A methionine in a loop near the C-terminus of fungal peptidyl-tRNA hydrolase marked this site, offering a hydrophobic side chain amid largely charged and polar neighbors. A helical minibinder of 89 residues lay against it. The structures and binding effects described here were computed, so they are plausible estimates rather than measurements.

Target: MQLDLDLAGYSALAAISLSIGFIAARLLNERSFTKPANDGIYSVTEDCKLVLVVRMDLKMGPGKIAAQCSHATLGCYRAMRSRNPVLLNHWERTGQTKVALRCPNEDELIALQKEAQRLNICVQTIRDAGRTQITAGSRTVLGILGPTRLVNQVTGMLRLL

Starting binder: SPINFLAMMEALRGMASPAHYREFRRFLRQARRQGLISEEDYRQALRNARIVHERRRAGEDDDDEEAEEEADEAAARLRRLMFAIRAAQ

Predicted structure:
């Protein structure tokens, strides 16, 4: 009895260890094969980040900011999934880096949006649904997802939220 | 020769530093000389750059929320000007 239980325990540990190794190898292979059918995509995949630019003049409370930033994150994720899934997977695998920045007013938010569009970077504008006294459809948060090099050209001088 | 947008951005990011403040003003003078900004925009940019430099040099030891908001607005105006300069060249 005791020998059989010890042997079963050894077998289970070996199976778990082999399963972890196979899963890790398959995940590494899928990253390789998924990202590039060939070399070009992975060799040019840069460090990426998501920037969330929050309008300060609206005086949104912390809970509202969190919800609007969550909307921006999901919006950027869905848009990038269609647009450049290899880059999206890279950002996701490397920690989904997110930075929240402040922006003083709507004119600046629009200027940042236009610059992101000019650089062809994924950008999503979140509008308030109108539950507050603020005009319905007000721009609240701008989400920008892409290579850190390009995102920094748009937002690199902004202060942290 | 075109104004180096990335170097100008780095100068603005480091505006607390006297060296970056001098560098940023050098870029503004160059933009004026090349006709990329008006004399009025140049003078306004110099005022905004001073506001940003002085506030960021003071650091967080000065807990003045109104001064922080003023510096954020000034930095935003400088950034919009930089985008306009880039577009004009």
């Amino acid at each position: 009895m005791q020998l059989d239980l010890d042997l079963a325990g050894y077998s289970a540990l070996a199976a778990i260890s082999l399963s972890i190794g196979f899963i890790a190898a398959r995940l590494l292979n899928e990253r390789s094969f998924t990202k590039p059918a060939n070399d070009g995509i992975y060799s040019v995949t840069e460090d990426c980040k998501l920037v969330l630019v929050v309008r300060m003049d609206l005086k949104m409370g912390p809970g509202k900011i969190a919800a609007q930033c969550s909307h921006a994150t999901l919006g950027c994720y869905r848009a990038m999934r269609s647009r450049n899934p290899v880059l999206l997977n890279h950002w996701e695998r490397t920690g989904q880096t997110k930075v929240a920045l402040r922006c003083p007013n709507e004119d600046e938010l629009i200027a940042l949006q236009k610059e992101a569009q000019r650089l062809n970077i994924c950008v999503q504008t979140i509008r308030d649904a109108g539950r507050t006294q603020i005009t319905a459809g007000s721009r609240t948060v701008l989400g920008i997802l892409g290579p850190t090099r390009l995102v920094n050209q748009v937002t690199g001088m902004l202060r942290l939220l | 020769s075109p104004i180096n947008f990335l170097a100008m951005m780095e100068a603005l990011r480091g505006m607390a530093s006297p060296a970056h403040y001098r560098e940023f003003r050098r870029f503004l003078r160059q933009a004026r000389r090349q006709g990329l900004i008006s004399e009025e925009d140049y003078r306004q940019a110099l005022r905004n750059a001073r506001i940003v430099h002085e506030r960021r040099r003071a650091g967080e030891d000065d807990d003045d929320e109104e001064a922080e908001e003023e510096a954020d607005e000034a930095a935003a105006r400088l950034r919009r000007l930089m985008f306009a300069i880039r577009a004009a060249q």

Below, K49, K59 and all residues numbered above 100 belong to the target; the rest are the binder's.

## Mutant 1: E68→S and F83→G

Both edits fell in helix 4, where E68 formed a salt bridge with target R159 and F83 rested against E115. The mutant was predicted to bind more weakly than the starting design. It could not be placed reliably on the target, and losing either the charge pair or the ring might have been responsible.

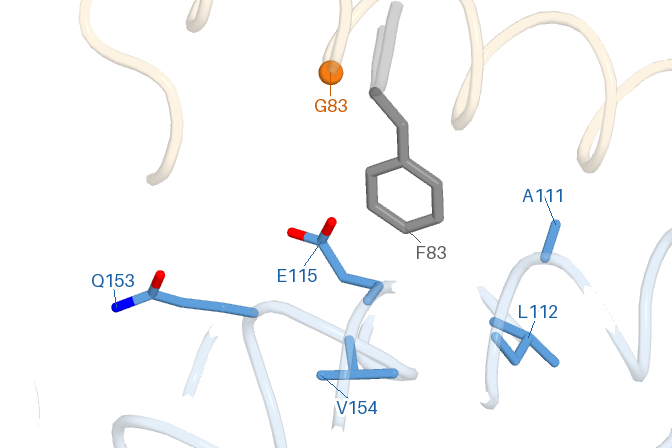
F83→G near target L112, E115 and V154, with the old side chain in gray, the new residue in orange and the target in blue. Dashes in these pictures mark polar contacts in a single prediction; the text counts only contacts that most of the models share.

## Mutant 2: R56→K and R86→H

R56, in helix 3, only grazed M157 and R159, while R86, in helix 4, paired with E115 and lay against the like-charged R118. The modelled interaction got weaker, so the starting design stayed. The pose was uncertain, though a shorter, mostly neutral histidine would be a poor substitute in a salt bridge.

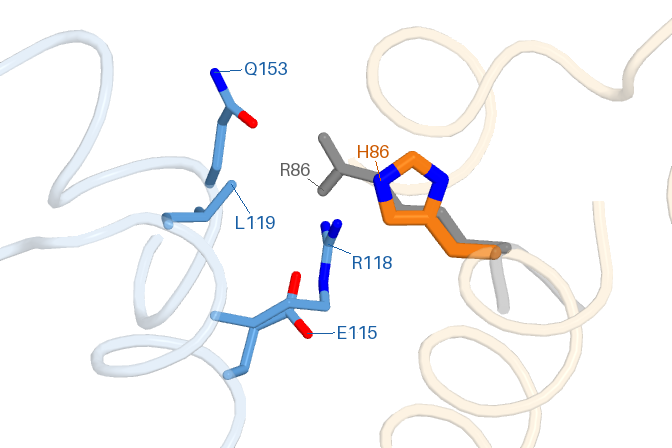
R86→H beside target E115, R118, L119 and Q153.

## Mutant 3: R79→M

R79, in helix 4, made a salt bridge with E108 and leaned on M157 and L158. This mutant was predicted to bind far more tightly and became the running best. M79 nestled against E108, L112 and M157, and F83 gained contact with V154. This largely hydrophobic patch probably suited a flexible, uncharged side chain well enough to outweigh the lost salt bridge.

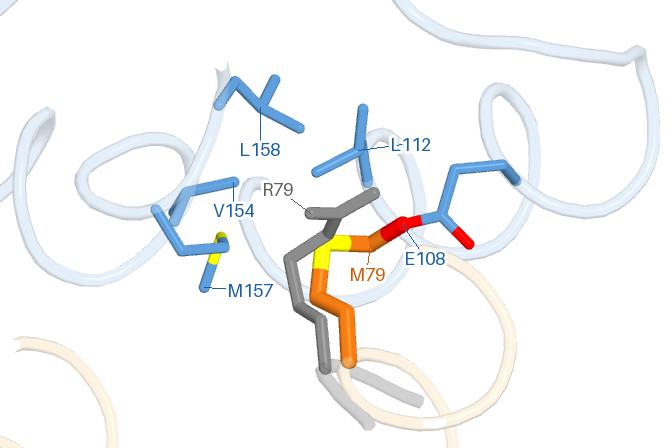
R79→M among target E108, L112, M157 and L158.

## Mutant 4: F83→W

F83 now sat against L112, E115, V154 and M157. With tryptophan there, the modelled interaction got weaker, and the edit was dropped. W83 reached A111 and hydrogen-bonded to the Q153 backbone, but left M157. Contacts from A76 to P104 and from M79 to E108 also disappeared, suggesting that the larger ring nudged helix 4 out of place.

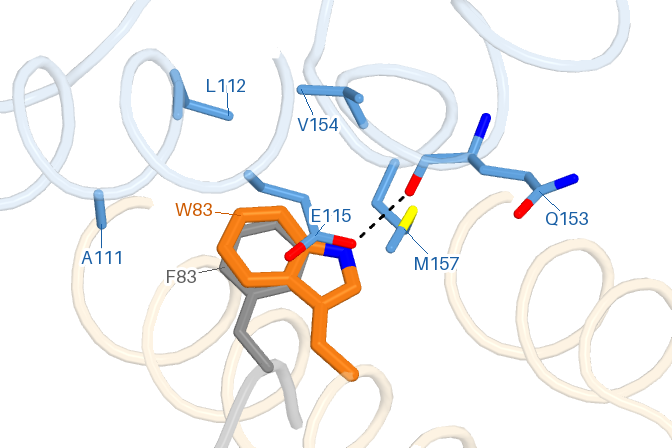
F83→W with target A111, L112, E115, Q153, V154 and M157.

## Mutant 5: L6→E and L12→A

In helix 1, L6 just brushed Q153 and L12 touched M157. Predicted binding became much tighter, and both edits joined M79 in the running best. E6 lay against R149, a favorable match of charges, while A12 still reached M157. R13 settled against N152, and R56 gained a hydrogen bond to the M157 backbone. Either the new charge or the reduced bulk could have helped.

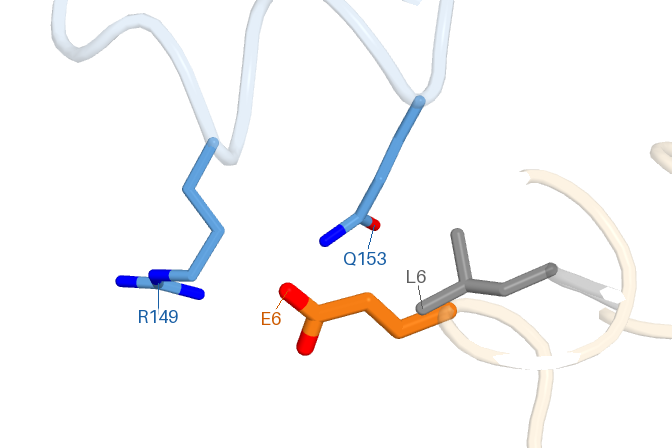
L6→E near target R149 and Q153.

## Mutant 6: M9→Y and F83→W

M9, in helix 1, contacted Q153 and G156, and F83 covered L112, E115 and V154. The pair was predicted to bind far more weakly and was discarded. Y9 lost G156, while W83 again reached the Q153 backbone as A76 left P104. Tryptophan had already done harm alone, but tyrosine's share remained unclear.

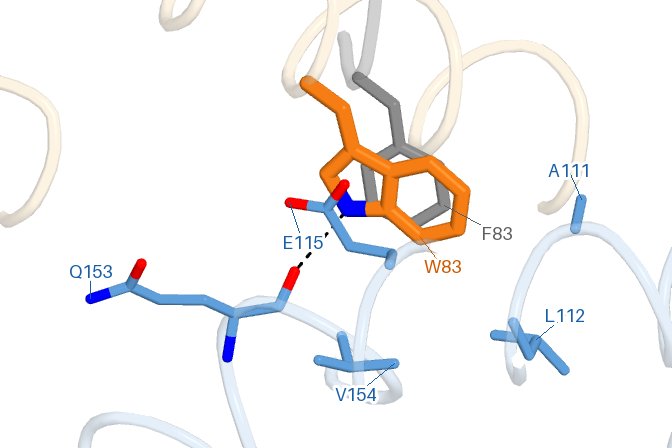
F83→W facing target A111, L112, E115, Q153 and V154.

## Mutant 7: E6→D and M79→R

E6 lay along R149, and M79 against T155, M157 and L158. The modelled interaction got much weaker, leaving the running best unchanged. The shorter D6 hydrogen-bonded to Q153 in place of touching R149. R79 recovered its salt bridge to E108 and touched L112, but gave up methionine's partners. Both losses may have mattered.

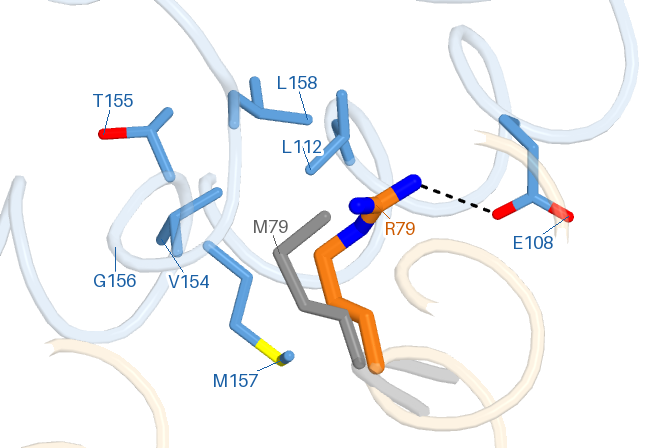
M79→R with target E108, L112, T155, M157 and L158.

## Mutant 8: F83→H and R86→L

F83 rested on L112, E115 and V154; R86, near R118, paired with E115, touched L119 and hydrogen-bonded to Q153. Much weaker binding was predicted, and neither edit was kept. H83 made backbone hydrogen bonds to Q153 and V154 but lost L112, and L86 barely reached the target. The new polar bonds apparently could not repay the lost packing and salt bridge.

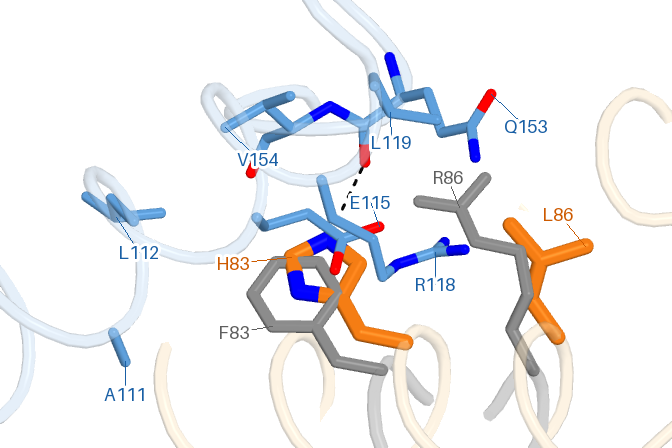
F83→H and R86→L opposite target L112, E115, L119, Q153 and V154.

## Mutant 9: M79→R

This single edit restored the original arginine where methionine met T155, M157 and L158. It was predicted to bind far more weakly than the running best and was rejected. R79 again turned to E108 and L112, while E73 and A76 lost P104 and F83 lost L112. Arginine alone thus sufficed for a large loss, probably by disturbing the seating of helix 4.

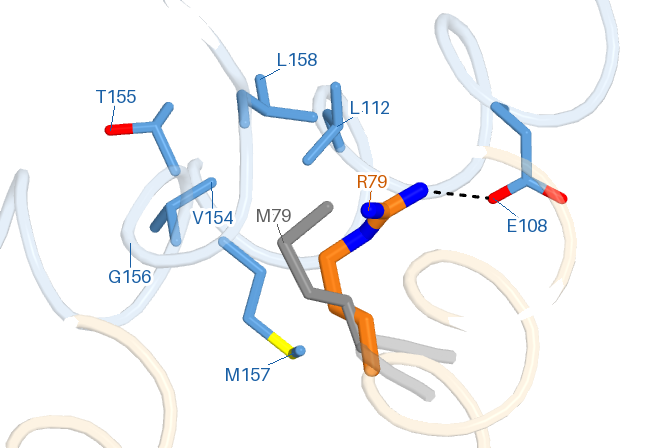
M79→R between target E108, L112 and the loop carrying M157 and L158.

## Mutant 10: R13→N and L78→M

R13, in helix 1, hydrogen-bonded to N152 and touched G156, despite the nearby positive charge of K49. L78, in helix 4, contacted M157. The modelled interaction got weaker, and the running best stood. M78 kept M157, whereas N13 kept only G156. Asparagine's shorter reach was the likelier cause, although the edits were not tested separately.

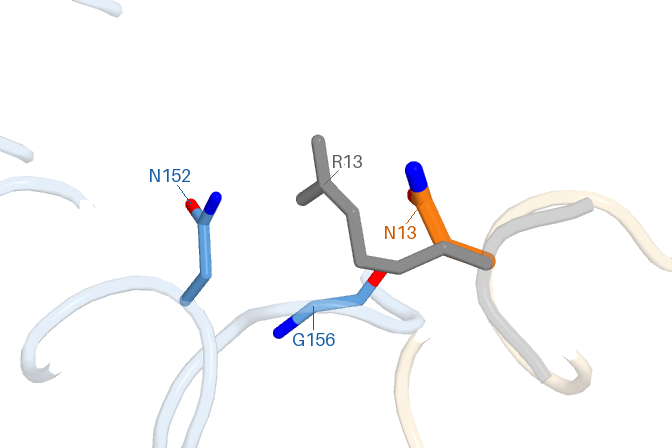
R13→N beside target N152 and G156.

## Mutant 11: F5→L and A12→G

These helix 1 edits trimmed F5, which lay against Q153, and A12, which touched M157. The mutant was predicted to bind more tightly, and both edits entered the running best. Each new residue only skimmed its former partner, but F24 of helix 2 now met M157, and D72 exchanged its salt bridge with R159 for one with R102. Less bulk may have let the binder resettle, though the contacts did not clearly explain the gain.

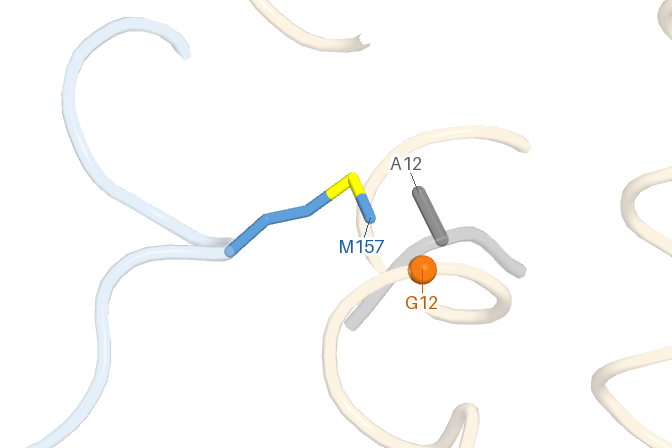
A12→G next to target M157.

## Mutant 12: R80→N and F83→K

R80, in helix 4, paired with E108 and hydrogen-bonded to the D107 backbone, while F83 spanned L112, E115 and V154. Predicted binding got weaker, so both edits were set aside. N80 retained only a hydrogen bond to E108. K83 touched E115 without forming a salt bridge and abandoned L112 and V154. Both the lost charge pair and the lost hydrophobic cover plausibly contributed.

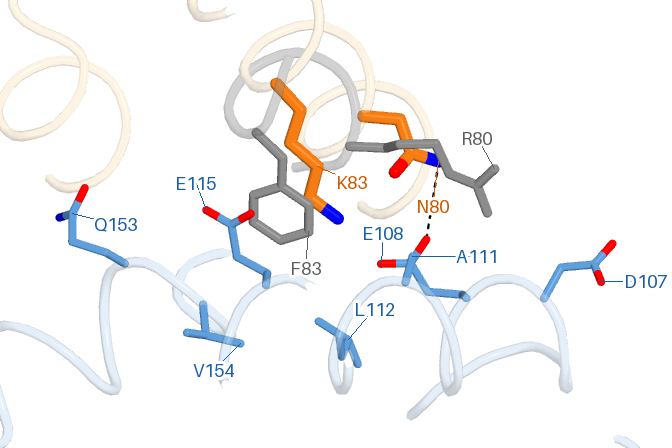
F83→K and R80→N with target D107, E108, L112, E115 and V154.

## Mutant 13: F83→Q

Here the ring lying over L112, E115 and V154 was replaced on its own. The modelled interaction got far weaker, and phenylalanine stayed. Q83 touched only E115, and R86 shifted toward R118, losing L119 and Q153. The ring seemed both to cover the hydrophobic residues and to help position its neighbor.

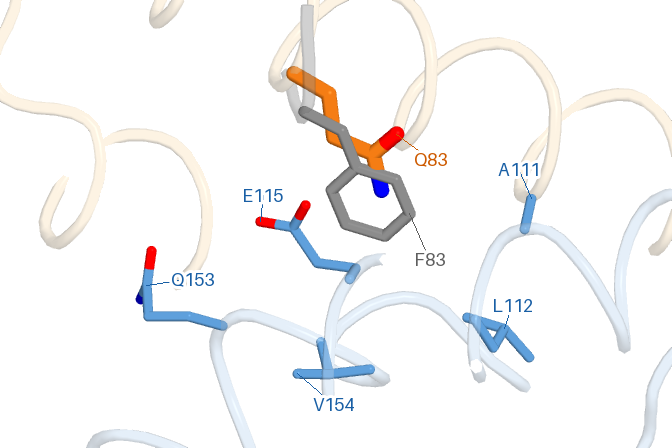
F83→Q near target L112, E115 and V154.

## Mutant 14: R56→Y and A76→Y

R56 hydrogen-bonded to the M157 backbone and ran alongside R159, while A76, in helix 4, sat close against P104 and E108. This mutant was predicted to bind much more weakly and was not retained. No dependable pose emerged. Tyrosine might have been too large for alanine's space, but replacing R56 could also have been costly.

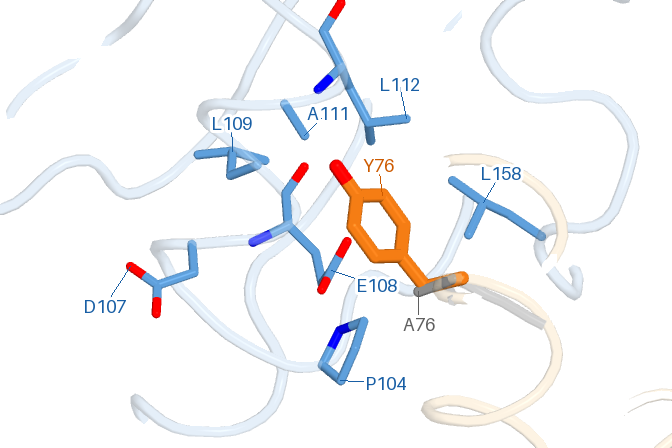
A76→Y laid onto the earlier design's pose, near target P104, D107 and E108.

## Mutant 15: R56→V and R86→S

The edits shortened R56, which held the M157 backbone, and R86, which engaged E115, L119 and Q153. The modelled interaction was far weaker, and the running best remained. The binder's placement was uncertain; presumably the short side chains could not span the gaps that the arginines had bridged.

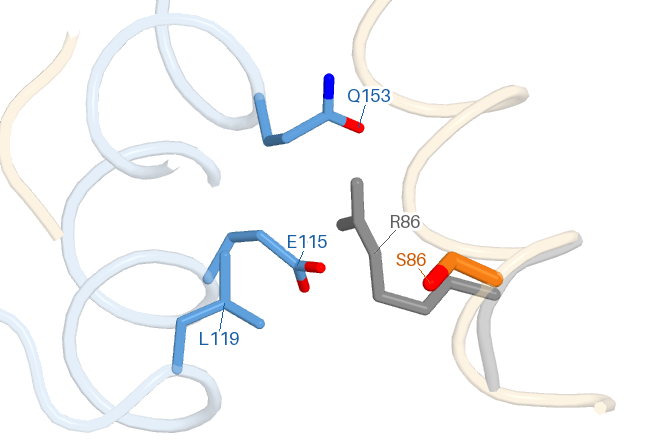
R86→S laid onto the earlier design's pose, with target E115, L119 and Q153.

## Mutant 16: L5→V and R56→I

L5 made only glancing contact with Q153, whereas R56 touched R159 and bonded to the M157 backbone. Predicted binding got much weaker, and the edits were dropped. Again there was no trustworthy pose. An isoleucine side chain cannot donate that hydrogen bond, which made position 56 the stronger suspect, though it was never changed alone.

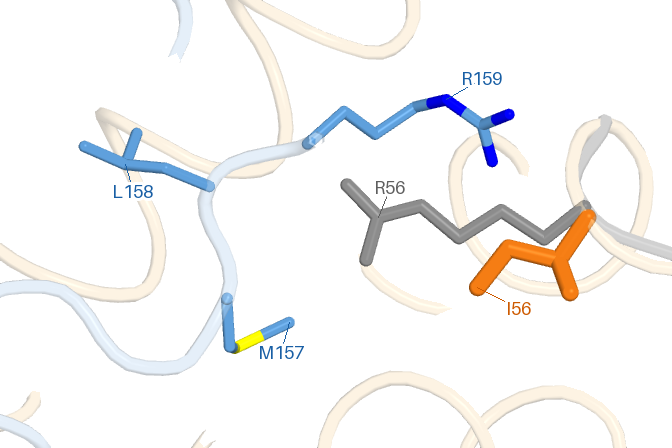
R56→I laid onto the earlier design's pose, beside target M157, L158 and R159.

## The resulting design

Mutant 11 was the overall best, differing from the start by F5→L, L6→E, L12→G and R79→M. It had a confidently modelled interface and was predicted to bind far more tightly than the starting design.

Final binder: SPINLEAMMEAGRGMASPAHYREFRRFLRQARRQGLISEEDYRQALRNARIVHERRRAGEDDDDEEAEEEADEAAARLMRLMFAIRAAQ

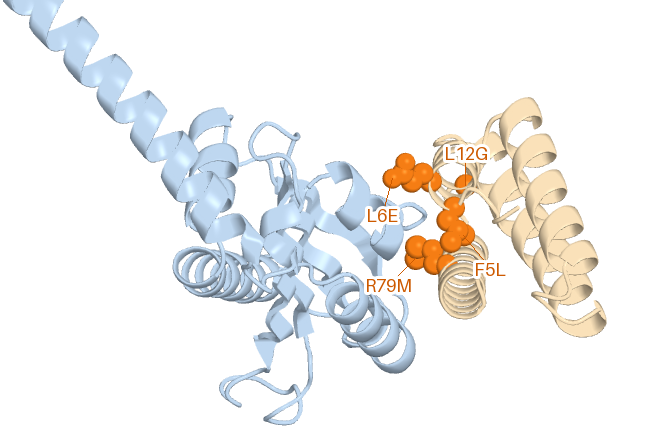
The final complex, with the target pale blue, the binder pale orange and the changed side chains as orange spheres.

The predictions favored a hydrophobic center supplied by helix 4, and single edits supported this most directly. Methionine at 79 suited target T155, M157 and L158, and phenylalanine at 83 suited L112, E115 and V154. F24 and L78 added further contact with M157.

Around that center, the favored design matched the target's charges: E6 with R149, E68 with R159, E69 with K59, D72 with R102, R80 with E108 and R86 with E115. Arginines at 13 and 56 reached N152 and the M157 backbone. Evidence from paired edits, and therefore less certain, favored keeping these long arginines, methionine at 9, little bulk at 12 and 76, and leucine at 5.

The predictions argued against arginine at 79, even with its salt bridge, and against a polar or larger residue at 83. At those central positions, a well-fitted nonpolar side chain appeared to be worth more than an extra polar bond.